# Designing a minibinder for HypA

The target was the bacterial hydrogenase maturation factor HypA.

Target sequence: MHELSIAQSLLDIVLEESERHRLKKICLIRLQVGEMAAVVPEALNFCFETLSESTVAKGAALEIETLPVVARCSECRLSFQVENQSFLCPECGYPALEMVSGRELSIVSIEGETGDRDDSDQCSSGSQHPSSE

Starting binder: GIVIPPNQPIKDLENDFYQKKMQHLLLLPQIQRLIDRARARGDERELARFMAEYEQVKRQLAEEEEEYRRRRQ

Computed backbone of the complex, before any changes:
């Protein structure tokens, strides 16, 4: 499954960062995913939930920002949002081979807790009681 | 809690190849329509240009397929 491979790669990074920063729990992961990646957010979330079950990332929320495909015409330099899969420049009609956005597949941020005394309300930002996991 | 901004790509060989292949596969029929239009108008300059762009995209697609094959082993 396309999303399963991505979810595994994501988890690998998340766990590596959690060790580096001594996180005891990961609450929120923000991603940017371009439309060209053809990722179904619900499928990615399910795959990540499954893969992360026995890790510090268990129960972490994924916030996925989907970015549109934006191409740039080499003739007139117009940047335009690709609609209906058309890469033809709406001003001059020439094909745009350069993609400005829409290929993103990246981790923007990871929010978590170190286990030290701190503002532990971050993982419970949904206003839920943080008792007993 | 703390916020860590790794701000880095999720590297996935399959997805990288998929995105590049899909971009090129979507472009080819669009350039073909421009070729057909230029031919119908008798515009030899645009015809030659769009035919060259079509071949460039085909070459890039073939190169990406070969690179993927090499990296996947």
């Amino acid at each position: 499954m396309h999303e399963l491979s991505i979810a595994q790669s994501l988890l690998d990074i998340v766990l590596e960062e959690s060790e580096r920063h001594r996180l005891k729990k990961i609450c929120l992961i923000r991603l940017q995913v371009g439309e060209m990646a053809a990722v179904v957010p619900e499928a990615l979330n399910f795959c990540f939930e499954t893969l992360s079950e026995s890790t510090v990332a268990k129960g972490a929320a994924l916030e996925i920002e989907t970015l549109p495909v934006v191409a740039r015409c080499s003739e007139c330099r117009l940047s335009f949002q690709v609609e209906n899969q058309s890469f033809l420049c709406p001003e001059c009609g020439y094909p745009a081979l350069e993609m400005v956005s829409g290929r993103e597949l990246s981790i923007v941020s990871i929010e978590g807790e170190t286990g030290d005394r701190d503002d532990s309300d971050q993982c419970s930002s949904g206003s839920q009681h943080p008792s007993s996991e | 809690g703390i916020v860590i901004p790794p701000n880095q790509p999720i590297k996935d060989l399959e997805n990288d190849f998929y995105q590049k292949k899909m971009q090129h596969l979507l472009l080819l029929p669009q350039i073909q329509r421009l070729i057909d239009r230029a031919r119908a108008r008798g515009d030899e300059r645009e015809l030659a240009r769009f035919m060259a762009e079509y071949e460039q995209v085909k070459r890039q697609l073939a190169e990406e397929e070969e690179e993927y094959r090499r990296r996947r082993q």

All structures and binding outcomes here were predicted by computer; none was measured in an experiment.

## Along the binder's first helix

The first mutant combined V3I, Q19L and L26I. On the target, V3 had touched E111, Q19 had lain against M36, A37 and R103, and L26 against Q85 and F87. This sequence was predicted to bind more loosely. Both isoleucines kept the old contacts, but L19 lost the target's R103, perhaps because leucine makes a poor partner for a charged residue.

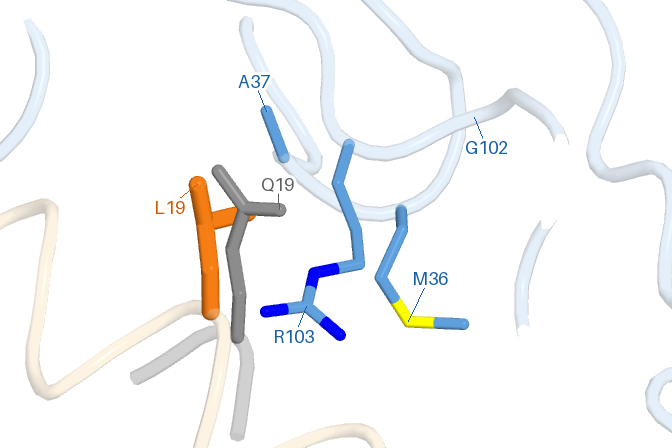
Q19L near the target's M36, A37 and R103, with the old side chain gray, the new one orange and target residues blue. Throughout, dashed lines are the polar contacts of just the one model drawn; only those that persist from model to model count as bonds in the text.

Y18R replaced a tyrosine that rested on the target's A38. The prediction was for stronger binding, and this became the parent sequence. R18 packed and hydrogen-bonded against the target's H2, while binder residues N15 and Q19 gained hydrogen bonds to the target backbone at A38 and A37. Arginine's long, polar side chain probably helped secure this end of the helix.

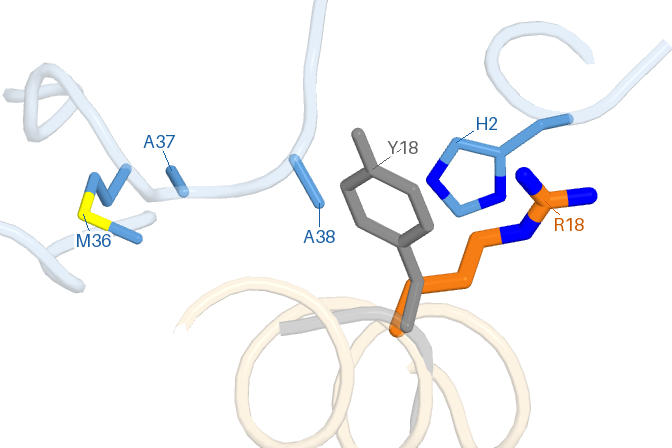
Y18R beside the target's H2, A37 and A38.

Next came G1K, Q23D and E53Q. G1 had only grazed the target, and E53 had touched its P95. Q23 had packed against the target's F87 and M99 and hydrogen-bonded to its R103 and L97 backbone. The modelled complex was much weaker than the parent's. D23 formed a salt bridge with R103 but lost the other contacts, and Q53 barely reached P95. A short, charged side chain at 23 may suit this oily patch poorly.

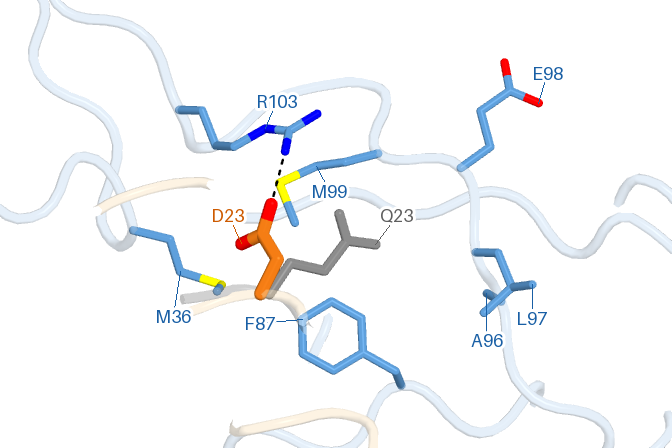
Q23D among the target's F87, L97, M99 and R103.

E14V, R18N and Q23M changed a glutamate that brushed the target's H2, the arginine bonded to it, and the glutamine beside the target's F87. The binder was expected to hold on more loosely than the parent. M23 packed against target residues F87, L97, E98 and M99, but neither V14 nor N18 made steady contact. Losing the arginine's reach plausibly contributed.

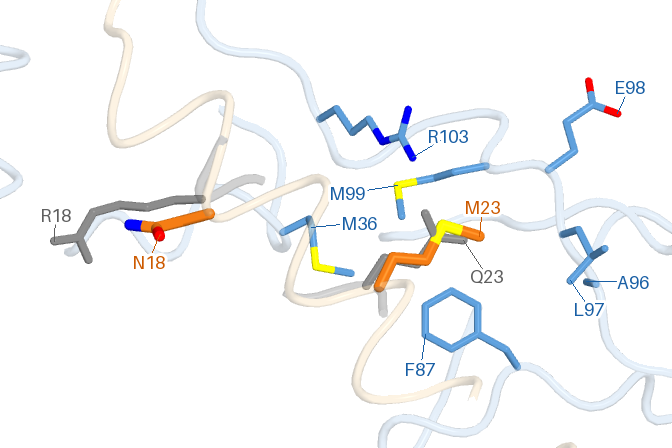
Q23M and R18N, shown with the target's F87, L97, E98 and M99.

## The binder's strands and loop, and its helix near the target's F87

D12L came paired with Q30N. D12 had hydrogen-bonded to the target's S5 and touched its I6, while Q30 had bonded to the target backbone at Q85 and F87. This sequence was predicted to bind far more loosely. L12 exchanged its hydrogen bond for packing on the target's S5, I6 and S9. N30 kept both backbone bonds, so the contacts did not readily explain so large a drop.

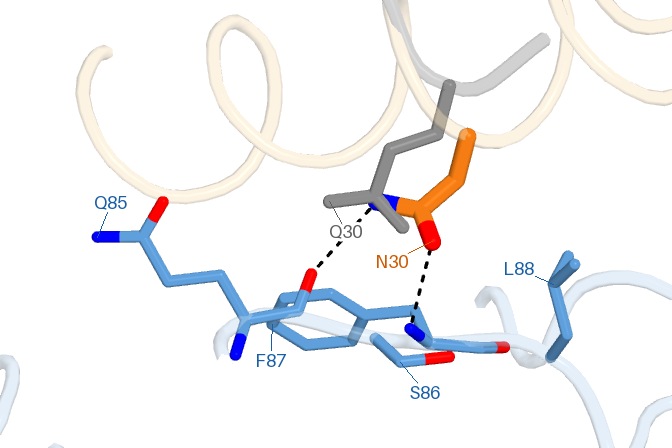
Q30N beside the target's Q85, S86, F87 and L88.

D12L was then tried alone, again removing the bond to the target's S5. Predicted binding was weaker than the parent's. L12 packed as before, and the binder's I10 again lost the target's S9 and S106. The extra packing apparently did not repay these losses. Since the pair had fared worse still, Q30N probably carried its own cost.

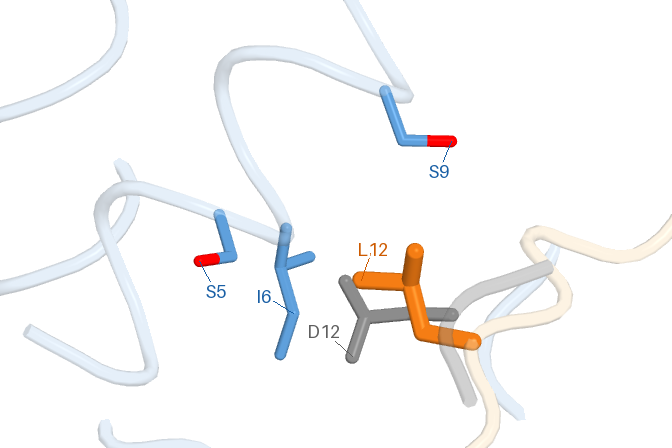
D12L against the target's S5, I6 and S9.

The next mutant carried P9F, I10D and K20R. P9 and K20 had hardly met the target, whereas I10 had packed on its S9, L10, L105 and S106 and formed a backbone hydrogen bond with L105. The computed complex was far weaker. F9 spread over the target's L10, I13 and L105 to I107, but D10 almost lost contact, and R20 sat near the like-charged target R103. Both an acid at a hydrophobic patch and charge repulsion could have hurt.

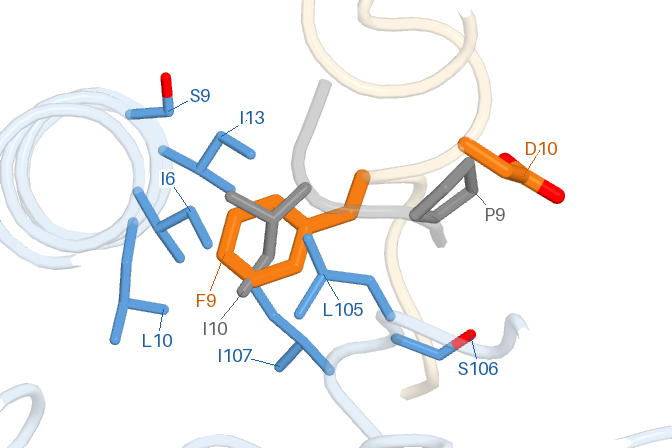
P9F and I10D near the target's L10, I13, L105 and I107.

I4A, L26M and I31A altered three hydrophobic contacts: I4 with the target's H21 and L23, L26 with its M36, Q85 and F87, and I31 with its P95. The predicted hold was much looser, and no reliable bound structure emerged. Trimming two isoleucines may have removed too much packing, but the replacements could not be judged separately.

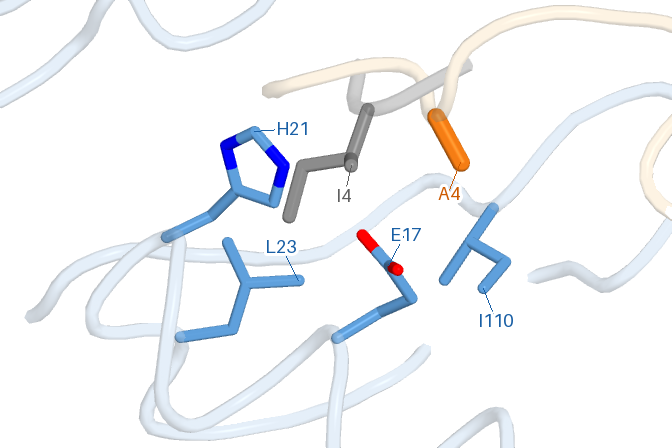
I4A with the target's H21, L23 and I110.

## The binder's helices around the target's F87 and P95

Q19H, E46I and R49K went in together. Q19 had hydrogen-bonded to the target backbone at A37 and R103, E46 had grazed the target's Y94, and R49 had packed on Y94 and formed a salt bridge with the target's E75. This sequence was predicted to bind much more loosely. The binder shifted: H19 had no steady partner, I46 met the target's E42, A43 and F46, and K49 paired with its E3. The lost polar contacts may have helped hold the original position.

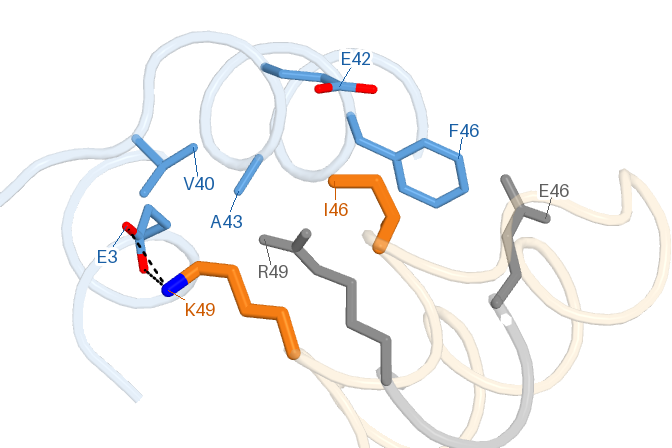
R49K and E46I near the target's E3, V40, E42, A43 and F46, with the old binder overlaid on the new pose.

I31E put an acid in place of the isoleucine lying on the target's P95. Computed binding was far weaker. E31 still touched P95, but a proline ring offers nothing to offset a charge, which was the likely problem. Farther away, the binder's N15 and Q19 lost hydrogen bonds to the target backbone.

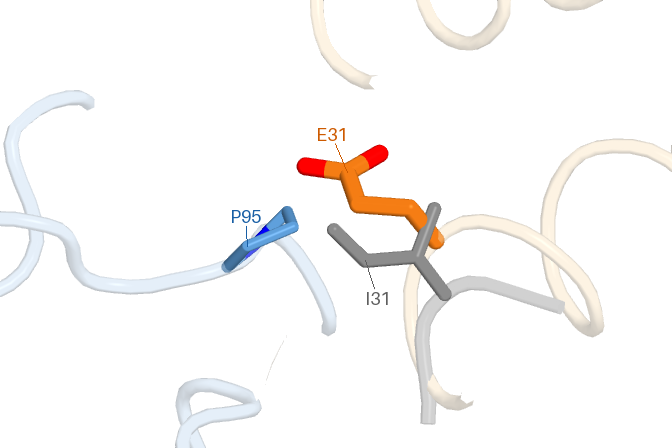
I31E against the target's P95.

L34Q replaced a leucine that spanned the target's L88 and P95. The modelled complex was much looser than the parent's. Q34 kept only L88, suggesting that a polar amide covered this nonpolar surface poorly.

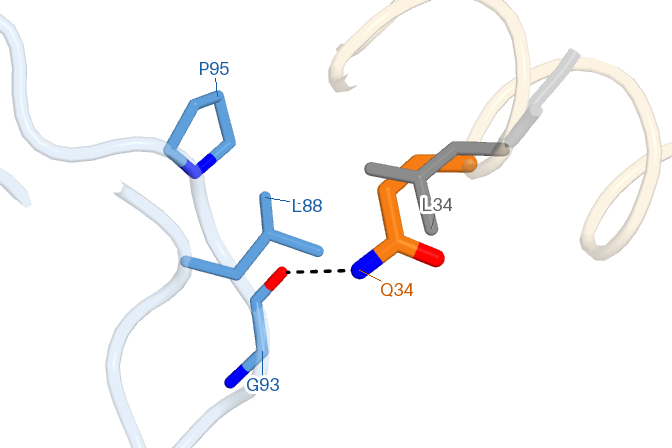
L34Q beside the target's L88 and P95.

D12L returned alongside Q23F, replacing the aspartate bonded to the target's S5 and the glutamine bonded to its L97 and R103. The binder was predicted to hold on more tightly, and both replacements entered the parent sequence. L12 packed as it had earlier, while F23 lay against the target's F87, L97, E98 and M99. Because D12L alone had been unfavorable, the gain probably came from the aromatic ring filling this largely hydrophobic patch, though Q23F was never tried alone.

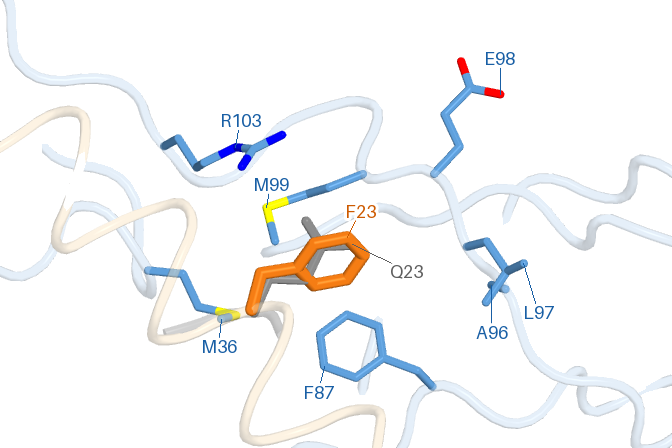
Q23F among the target's F87, L97, E98 and M99.

## The target's strand at I107 and its surface around P95

P6S and L27F changed a proline lying on the target's I107, S109 and I110, and a leucine on its F87 and L97. This sequence was expected to bind far more loosely. S6 gained a backbone hydrogen bond with the target's V108 but packed only on I107. F27 extended to the target's P95 and A96, while the binder's I31 lost P95. Either thinner packing at 6 or crowding at 27 could have been responsible.

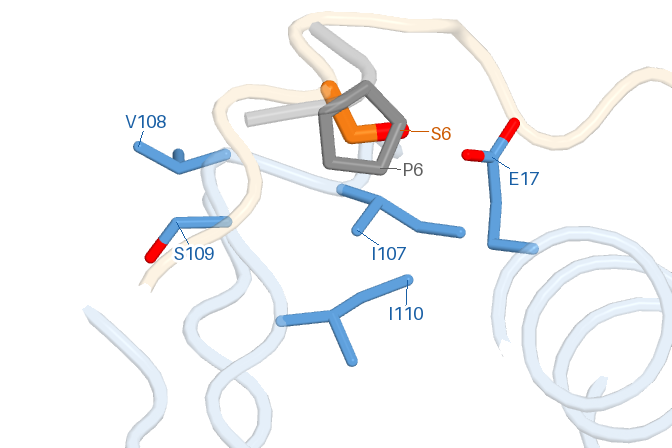
P6S along the target's strand from I107 to I110.

Q8R replaced a glutamine that touched the target's I13 and made a backbone hydrogen bond with its I107. Predicted binding was essentially no different, so the parent stayed. R8 kept both contacts and added salt bridges to the target's E16 and E17. Such pairs often gain little when they compete with water.

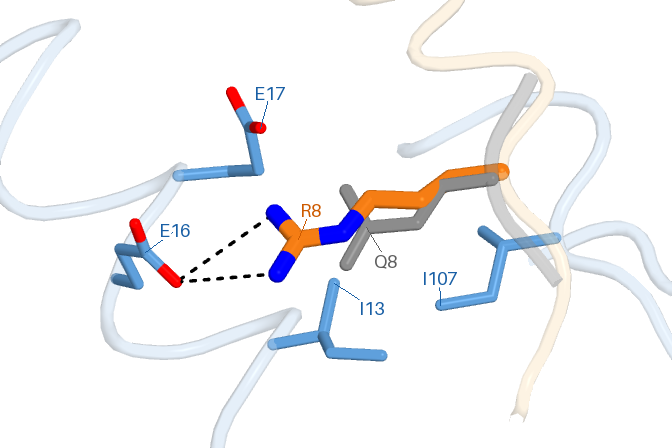
Q8R near the target's I13, E16, E17 and I107.

L34H revisited the leucine on the target's L88 and P95. The computed complex was much weaker. H34 kept P95 and hydrogen-bonded to the target's G93 backbone, but lost L88. Like glutamine, it covered only one of leucine's two partners, suggesting that both mattered.

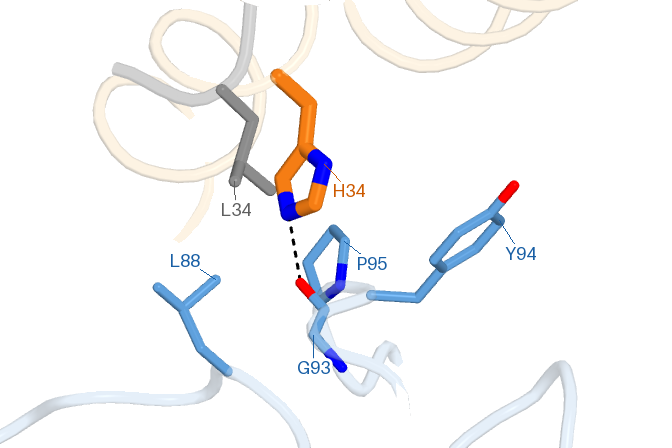
L34H beside the target's L88, G93 and P95.

P6L, Q8R and E53I changed the proline on the target's strand, the glutamine at its I13, and a binder glutamate that now touched its L97. The predicted hold was tighter, and all three were carried forward. L6 packed on the target's E17 and I107 and bonded to its V108 backbone, using an amide hydrogen that proline lacks. R8 formed its salt bridges again, and I53 covered the target's P95 and L97. With Q8R neutral alone, better strand pairing, added hydrophobic packing or both probably explained the gain.

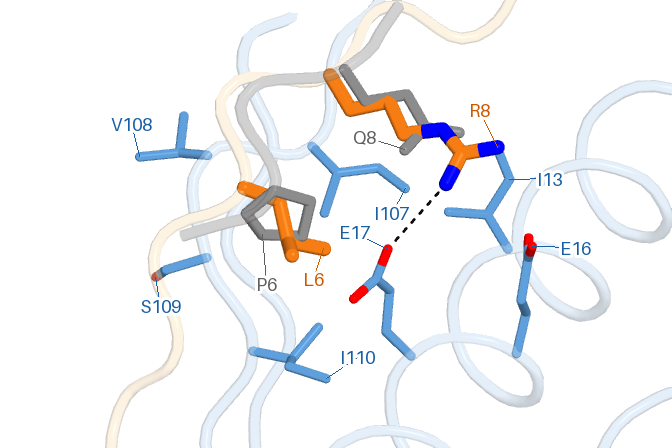
P6L and Q8R with the target's E16, E17, I107 and V108.

L6V shortened the leucine lying on the target's E17 and I107. This sequence was predicted to bind about as tightly, and the parent was kept. V6 retained those contacts and the bond to the target's V108, and also touched its S109 and I110. Either aliphatic side chain seemed adequate.

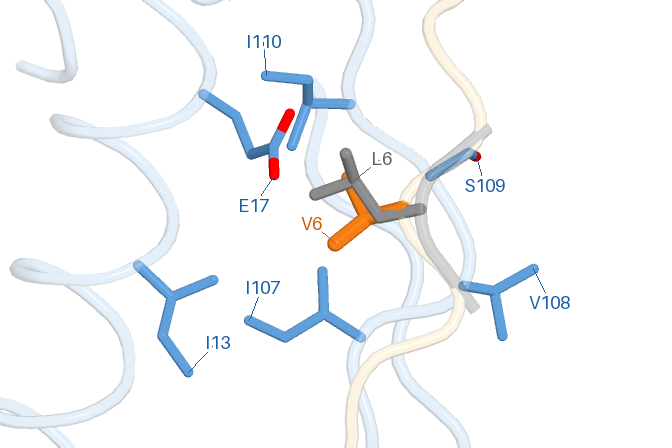
L6V against the target's E17 and I107 to I110.

## What HypA wants from a binder

The best design carried P6L, Q8R, D12L, Y18R, Q23F and E53I. It had a confidently modelled interface and was predicted to bind far more tightly than the start.

Final binder: GIVIPLNRPIKLLENDFRQKKMFHLLLLPQIQRLIDRARARGDERELARFMAIYEQVKRQLAEEEEEYRRRRQ

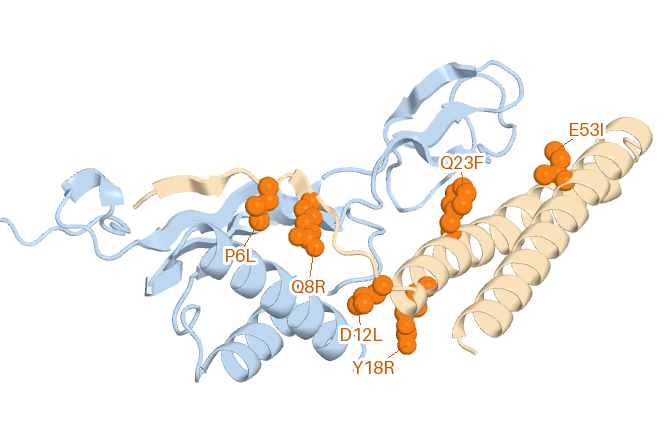
The final complex, with the target pale blue, the binder pale orange and the changed side chains as orange spheres.

The predictions favored a binder that paired its backbone with the target's strand from L105 to G112, with hydrophobic side chains at binder positions 4 and 10 and leucine or valine at 6. Near the target's H2, A37 and A38, they favored polar residues, most clearly arginine at 18, supported by the binder's N15 and Q19.

The target's F87, L88, P95 and L97 called for nonpolar cover. The best design supplied phenylalanine at 23, leucines at 26, 27 and 34, and isoleucines at 31 and 53, with glutamine at 30 bonding to the nearby target backbone.

The clearest things to avoid were a charge at 31 and polar residues at 34. Acids at 10 and 23 and asparagine at 30 were also suspect, though tested only in combinations. Leucine at 12 was unfavorable alone despite ending up in the best design, and new salt bridges or hydrogen bonds did not guarantee stronger predicted binding.